# Mutational analysis of a minibinder against a YlxR domain-containing protein

The target was a YlxR domain-containing protein from Actinomyces.

Target sequence: MATTSHVPERTCIGCRQRAPRAQLLRLVLTSSGELDVDARAVRPGRGAWIHPDPECLTLAERRRAAPRALRTCGPLDVARVRGFLERGLVNDSEVPAARPGERTTDSEGG

Starting binder sequence: SNKEILRRFEERIFRIYEDFQKAKARGASKAEYRRLRRRFERVARDNLRTMQKLEEGSPDYMRALRIKEANHALHKAIAAQ

Computed backbone of the complex, before any changes:
Amino acid sequence: MATTSHVPERTCIGCRQRAPRAQLLRLVLTSSGELDVDARAVRPGRGAWIHPDPECLTLAERRRAAPRALRTCGPLDVARVRGFLERGLVNDSEVPAARPGERTTDSEGG
Amino acid sequence: SNKEILRRFEERIFRIYEDFQKAKARGASKAEYRRLRRRFERVARDNLRTMQKLEEGSPDYMRALRIKEANHALHKAIAAQ
Repeated sequence: MATTSHVPERTCIGCRQRAPRAQLLRLVLTSSGELDVDARAVRPGRGAWIHPDPECLTLAERRRAAPRALRTCGPLDVARVRGFLERGLVNDSEVPAARPGERTTDSEGG
Repeated sequence: SNKEILRRFEERIFRIYEDFQKAKARGASKAEYRRLRRRFERVARDNLRTMQKLEEGSPDYMRALRIKEANHALHKAIAAQ
């Protein structure tokens, strides 16, 4: 199989949209069978791919898409993946830093 | 250095975002938006290659994760056009 762009694509298990794999997070099973994030996309074994987006994780969870994509039996706890996404989004805790000069709490209505 | 490489990714993202704002103001074609999205995709590829060289959990690794997050958000915003 050849691609004209030579850019590998994968299907997000949440929203089912195709995307270049660099836009997605790789999910793998640990040796103990737990779902984990392989952000560098370097770990061996079968992977599943998902947008780094809480909405996609919610969709994948509801559909039990991770066990299907990883060809494993039984449910997979998504807590580590959700924590990873929340940490990425929440690490903008520097972002909600007060803007003491111009904006008070209600400067932009929120 | 990795610090300089990551700074350049942040600059590329910002420049693409500026080009997106100009395109939006002009009522750009879907083809132009696809080209902008592809520019973000190239940054994502380069950023991933850099992340693969970084120690997991290091300050540079965390910076690369923030770049990945910002890149995704902007790539998604263009797709909504």

All structures and binding outcomes reported here were computed, and none was measured.

## E41K

With E41K in place, the binder was predicted to perform far worse than the starting design, which remained the template. Glu41, on binder helix 2, had packed against target Pro20 and Gln23, whereas the lysine variant could not be placed reliably on the target. The mutation reversed the charge, and the arginine-rich target may have disfavored a positive side chain here.

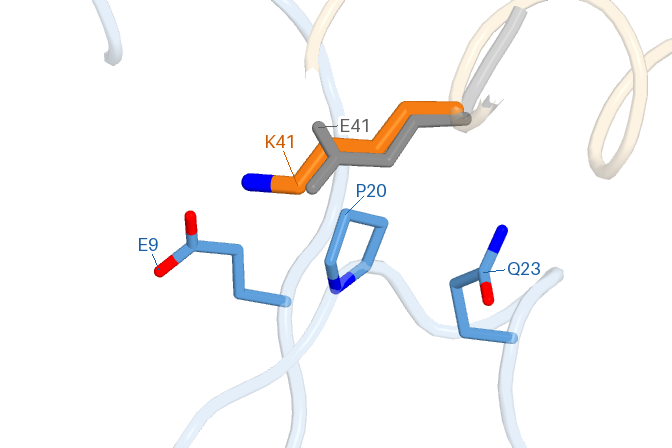
E41K overlaid on the template's pose near target Glu9, Pro20 and Gln23, with the old side chain gray, the new one orange and target residues blue. Here and below, any dashes link polar atoms that lie close in one sampled model; the text counts only contacts that most of the models share.

## Y61F

In the model, Y61F appeared highly favorable to binding. Tyr61, on binder helix 3, had rested against target Arg40. Phenylalanine kept that contact and also reached target Ala39, while the binder shifted and its Arg66 met target Gly88. Removing the hydroxyl may have let the ring settle without burying a polar group. This variant became the template.

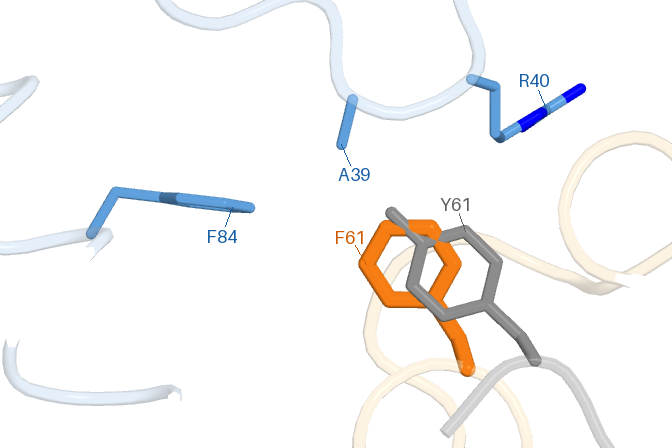
Y61F with target Ala39, Arg40 and Phe84.

## H72K

H72K greatly weakened predicted affinity and was not retained. His72, on binder helix 3, had lain against target His51, Pro52 and Asp53 and formed a hydrogen bond to Asp53. With lysine, no dependable complex emerged. Although lysine can pair with aspartate, its flexible chain was probably a poor substitute for a compact ring that both packed and hydrogen-bonded against this loop.

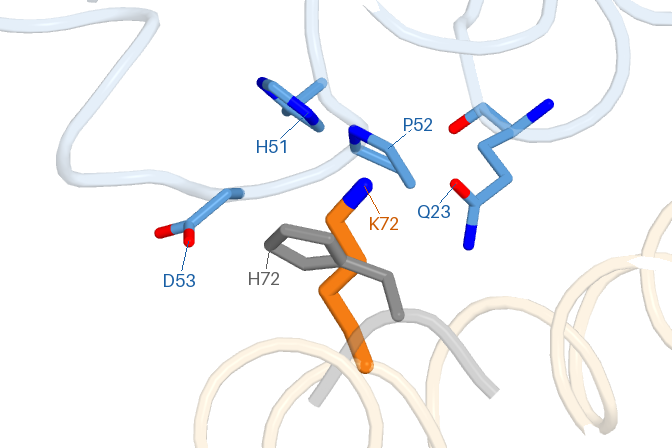
H72K overlaid on the template's pose, with target Gln23, His51, Pro52 and Asp53.

## E41Q and F61Q

For the variant carrying E41Q and F61Q, computed affinity fell sharply, so the template was kept. Binder Glu41 had contacted target Pro20, and binder Phe61 had contacted target Ala39 and Arg40. The variant's binding mode was uncertain. Loss of the negative charge, loss of the aromatic ring or both could have been responsible.

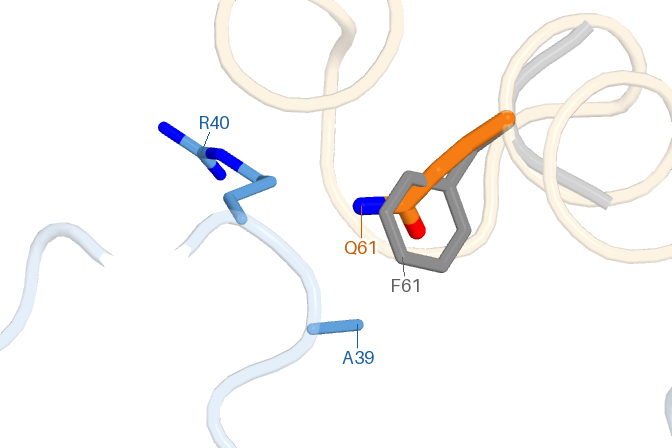
F61Q overlaid on the template's pose, with target Ala39 and Arg40.

## F14L and E56K

With F14L and E56K in place, the binder fell far short of the template in predicted binding, and neither mutation was kept. Phe14, on binder helix 1, had packed against target Arg99 and Pro100. Glu56, in a binder loop, only grazed target Arg40 in the template, although the two had formed a salt bridge in the starting design. The variant had no well-defined placement. Repulsion between the new lysine and target Arg40 was a plausible cause, but its effect could not be separated from that of F14L.

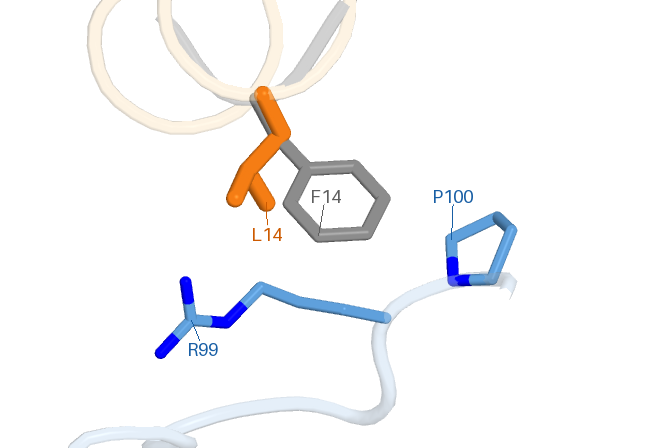
F14L overlaid on the template's pose, with target Arg99 and Pro100.

## K68N

Placed in the template, K68N appeared strongly unfavorable to modelled binding and was dropped. Lys68, on binder helix 3, had donated hydrogen bonds to the backbone of target Ala22 and Leu24 while packing against Leu25. The model could not position the variant with confidence. Asparagine, being shorter and uncharged, probably could not engage the same backbone carbonyls.

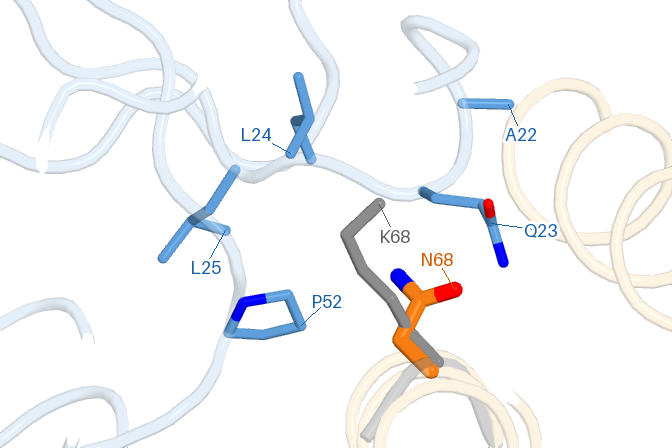
K68N overlaid on the template's pose, with target Ala22, Leu24 and Leu25.

## R66A

R66A left predicted affinity essentially as it was. Arg66, on binder helix 3, had touched target Gly88, and alanine touched target Asn91 instead. Elsewhere, binder Met51 gained contact with target Arg40, while binder Glu69 lost contact with target Leu89. The long, charged side chain thus seemed dispensable, but removing it brought no advantage, and the template kept Arg66.

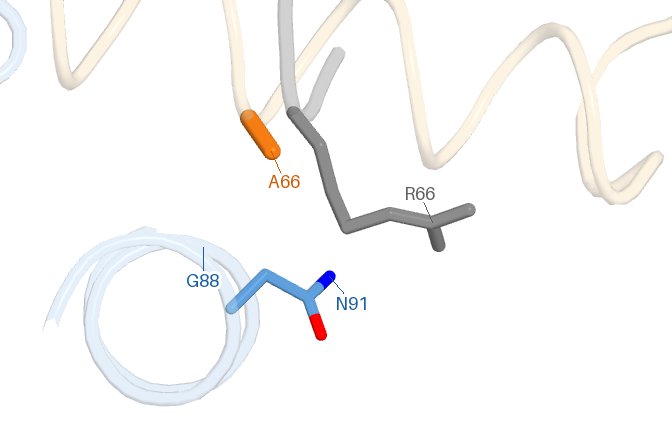
R66A with target Gly88 and Asn91.

## R66Q and K68V

Computed affinity dropped steeply for R66Q with K68V, and the pair was set aside. Binder Arg66 had contacted target Gly88, and binder Lys68 had bonded to the backbone of target Ala22 and Leu24. No reliable complex was obtained for the variant. A valine side chain cannot form hydrogen bonds, and the single mutations at these positions pointed to K68V as the likelier cause, although it was not tested alone.

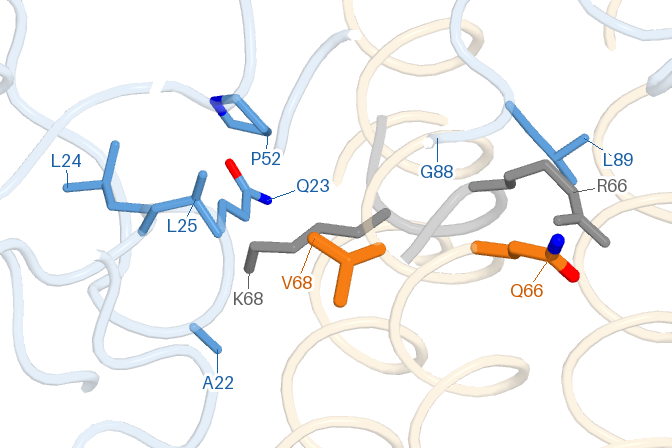
K68V and R66Q with target Ala22, Leu24, Leu25 and Gly88.

## Q52R and H72Y

With Q52R and H72Y, the binder was predicted to underperform the template by a wide margin, and neither was carried forward. On binder helix 2, Arg52 preserved the contacts of Gln52, packing against target Arg40 and Val42 and bonding to the Arg40 backbone, and it added a hydrogen bond to the backbone of target Ala41. Binder Tyr72 likewise reproduced the histidine's contacts with target His51, Pro52 and Asp53.

Elsewhere, binder Ala44 lost target Gln23 and binder Arg66 lost target Gly88. These modest changes did not explain so large a decline.

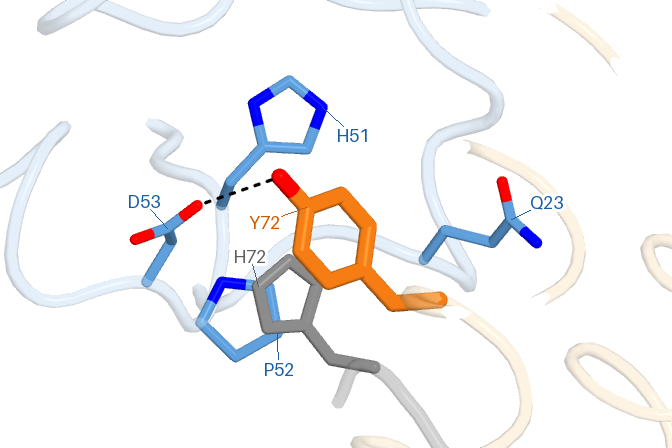
H72Y with target Gln23, His51, Pro52 and Asp53.

## L48M and H75M

Together, L48M and H75M appeared unfavorable to predicted binding, and the template stood. Met48, on binder helix 2, packed against target Ala22 and Arg40 as leucine had, and Met75, on helix 3, kept the histidine's contact with target Gln23. The binder nevertheless shifted: its Lys68 gained packing against target Leu24, while its Ala44 and Gln52 lost target Gln23 and Val42, respectively. The flexible methionines may have fitted less precisely, but neither could be singled out.

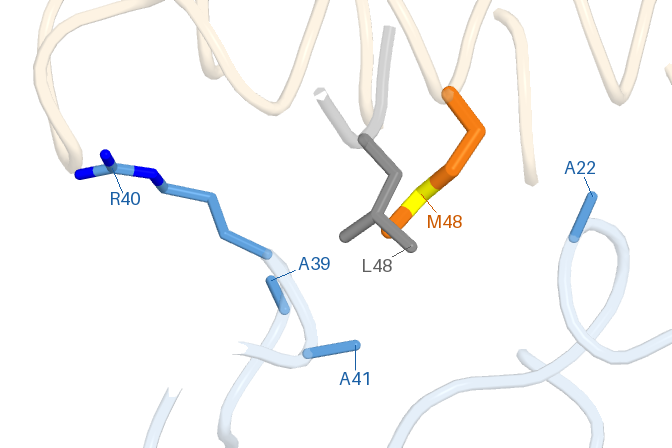
L48M with target Ala22, Ala39, Arg40 and Ala41.

## E18W

E18W weakened predicted affinity and was not adopted. Neither glutamate nor tryptophan at this position on binder helix 1 made a persistent contact with the target, so the contacts offered no explanation. An indirect effect of the bulky ring or the lost charge remained possible.

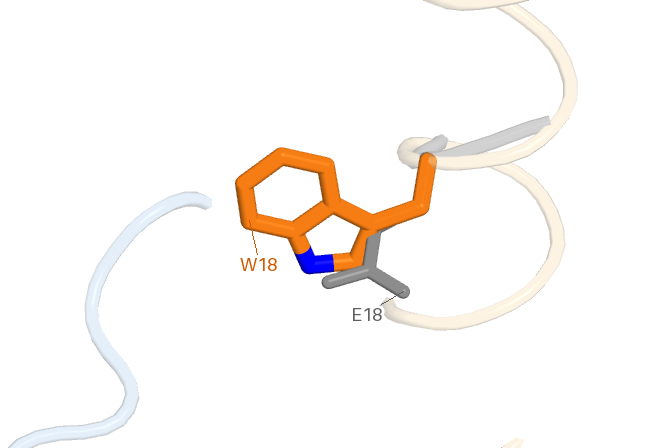
E18W, with the template overlaid on the variant's pose and no target residue near enough to draw.

## F14R and L65F

Computed affinity rose for the variant carrying F14R and L65F. On binder helix 3, Leu65 had contacted target Phe84 and Gly88, whereas Phe65 packed against target Pro52, Phe84 and Leu85. Binder Lys68 also gained contact with target Pro52. On helix 1, Arg14 made no lasting contact, giving up the packing of Phe14 against target Arg99 and Pro100.

Fuller coverage of a hydrophobic patch by the larger ring was a reasonable explanation, although a contribution from F14R could not be excluded. Both mutations entered the template.

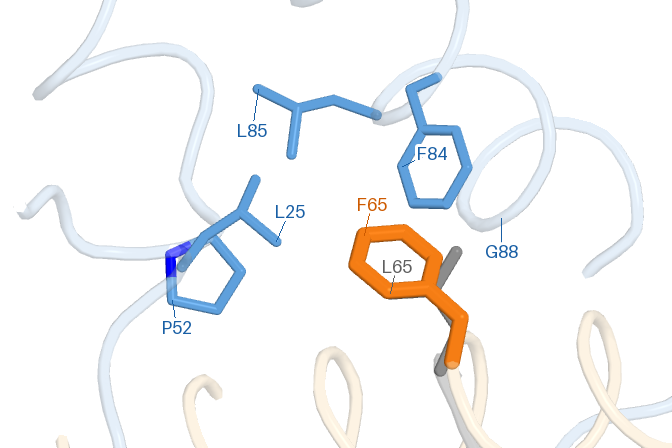
L65F with target Leu25, Pro52, Phe84, Leu85 and Gly88.

## F40L and E69V

With F40L and E69V in place, the binder was predicted to outperform the template. Phe40, on binder helix 2, had only brushed target Gln23, and leucine made no consistent contact. On helix 3, Glu69 had touched target Gly88, whereas Val69 packed against both Gly88 and Leu89. Binder Arg45 and Met62 gained contacts with target Ala22 and Arg87, respectively, while binder Ala44, Arg66 and Lys68 lost those with target Gln23, Asn91 and Pro52.

A nonpolar side chain may have suited target Leu89 better than a carboxylate did, but the two mutations were not separated. Both were carried forward.

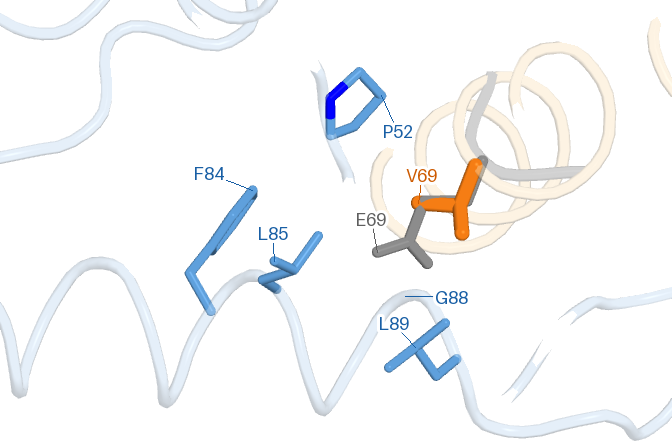
E69V with target Phe84, Leu85, Gly88 and Leu89.

## Y17F

Y17F appeared inconsequential for modelled binding. Tyr17, on binder helix 1, had no stable partner on the target. Phenylalanine reached target Pro96, while binder Met62 lost its contact with target Arg87. These changes were presumably minor or offsetting, and the template kept Tyr17.

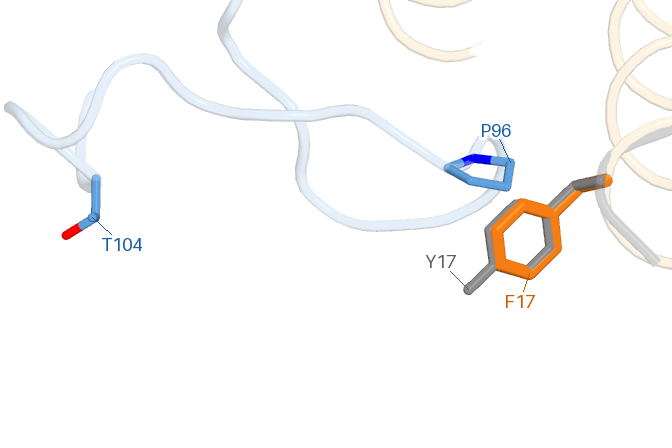
Y17F with target Pro96 and Thr104.

## R14K

R14K left predicted affinity about where it was, and Arg14 was retained. Neither side chain engaged the target steadily from this site on binder helix 1. The result was consistent with an exchange of one long, positive residue for another outside the main interface.

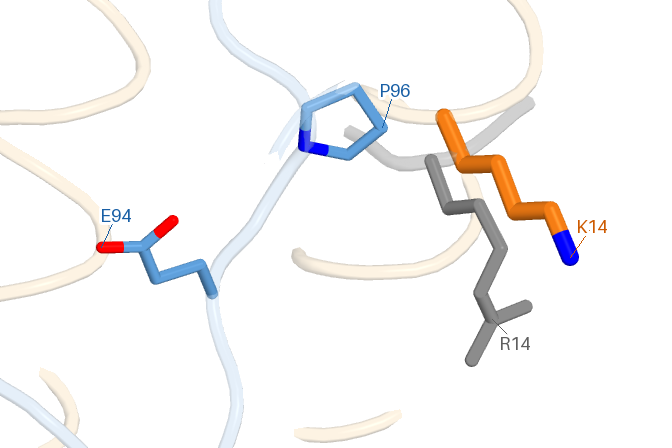
R14K with target Glu94 and Pro96.

## R45P

Computed affinity was roughly flat for R45P, and the template was unchanged. Proline, like arginine, contacted target Ala22 from binder helix 2. The binder moved, with its Ala44 gaining target Gln23 and its Glu41 losing target Pro20. The contact with Ala22 apparently did not require arginine. Because proline usually destabilizes helices, its tolerance in the model warranted caution.

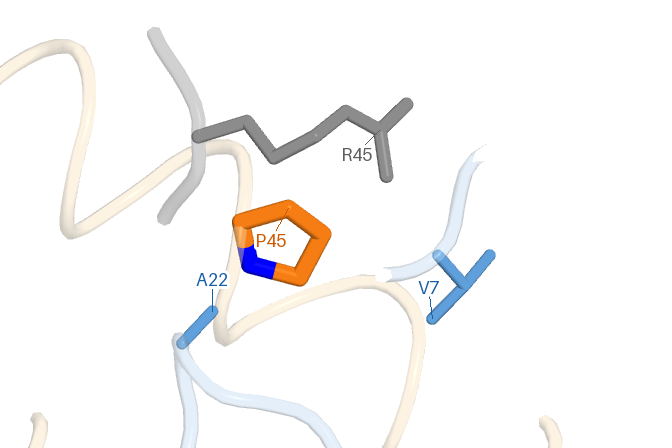
R45P with target Val7 and Ala22.

## K76I

With K76I in place, the binder approximately matched the template in predicted binding. Lys76, on binder helix 3, had formed salt bridges with target Asp53 and Glu55, whereas isoleucine made no sustained contact. Target Gln23 also lost contact with binder His75 and gained it with binder Ala44. The salt bridges seemed to contribute little overall, as is common when water competes for charged groups. The mutation was not kept.

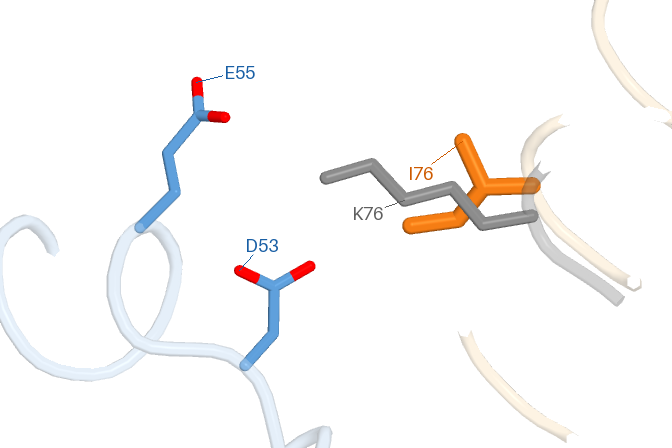
K76I with target Asp53 and Glu55.

## K76Q

K76Q seemed to make little difference to predicted binding. Glutamine replaced the salt bridges of binder Lys76 with only a marginal contact to target Asp53. Together with K76I, this suggested that the position did not need a positive charge. The template retained Lys76.

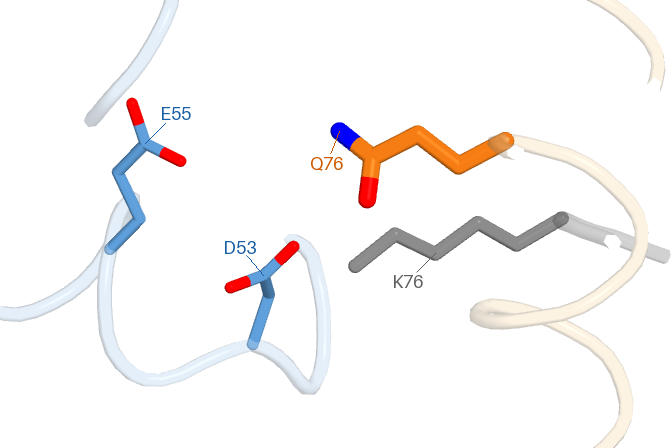
K76Q with target Asp53 and Glu55.

## Final design and interface preferences

The best design was the template obtained with F40L and E69V. It carried F14R, F40L, Y61F, L65F and E69V, had a confidently modelled interface, and was predicted to bind far better than the starting design.

Final binder sequence: SNKEILRRFEERIRRIYEDFQKAKARGASKAEYRRLRRRLERVARDNLRTMQKLEEGSPDFMRAFRIKVANHALHKAIAAQ

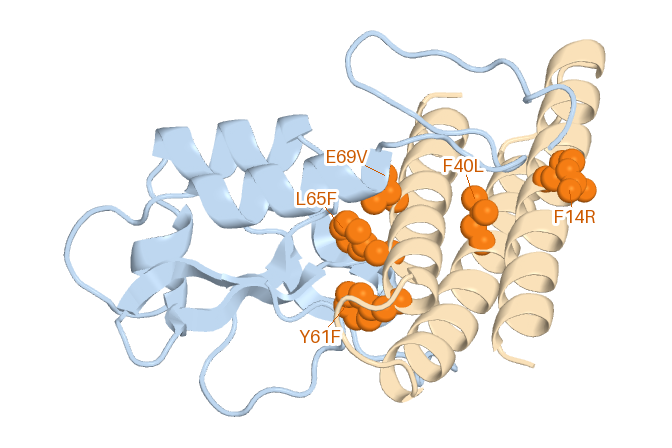
The final complex, with the target pale blue, the binder pale orange and side chains that differ from the start shown as orange spheres.

The predictions favored an interface carried by binder helices 2 and 3, with nonpolar side chains along helix 3. Phe61, against target Ala39, Arg40 and Phe84, gave the only gain traced to a single mutation. Binder Phe65, against target Leu25, Phe84, Leu85 and Gly88, and binder Val69, against target Gly88 and Leu89, were each favored as part of a pair.

Among polar binder residues, single mutations supported keeping Glu41 beside target Pro20 and Gln23, the long donor Lys68 at the backbone of target Ala22 and Leu24, and the His72 ring on the target loop from His51 to Asp53. Paired mutations gave less direct support for binder Leu48, Gln52 and Glu56 around target Arg40, and for binder His75 at target Gln23. Binder positions 17, 45, 66 and 76 tolerated the single mutations tried, and position 14 accepted arginine or lysine.

The predictions argued against lysine at binder position 41 or 72, a shorter side chain at 68 and tryptophan at 18. Less certainly, they also disfavored glutamine at 61 and added positive charge at 52 or 56, next to target Arg40.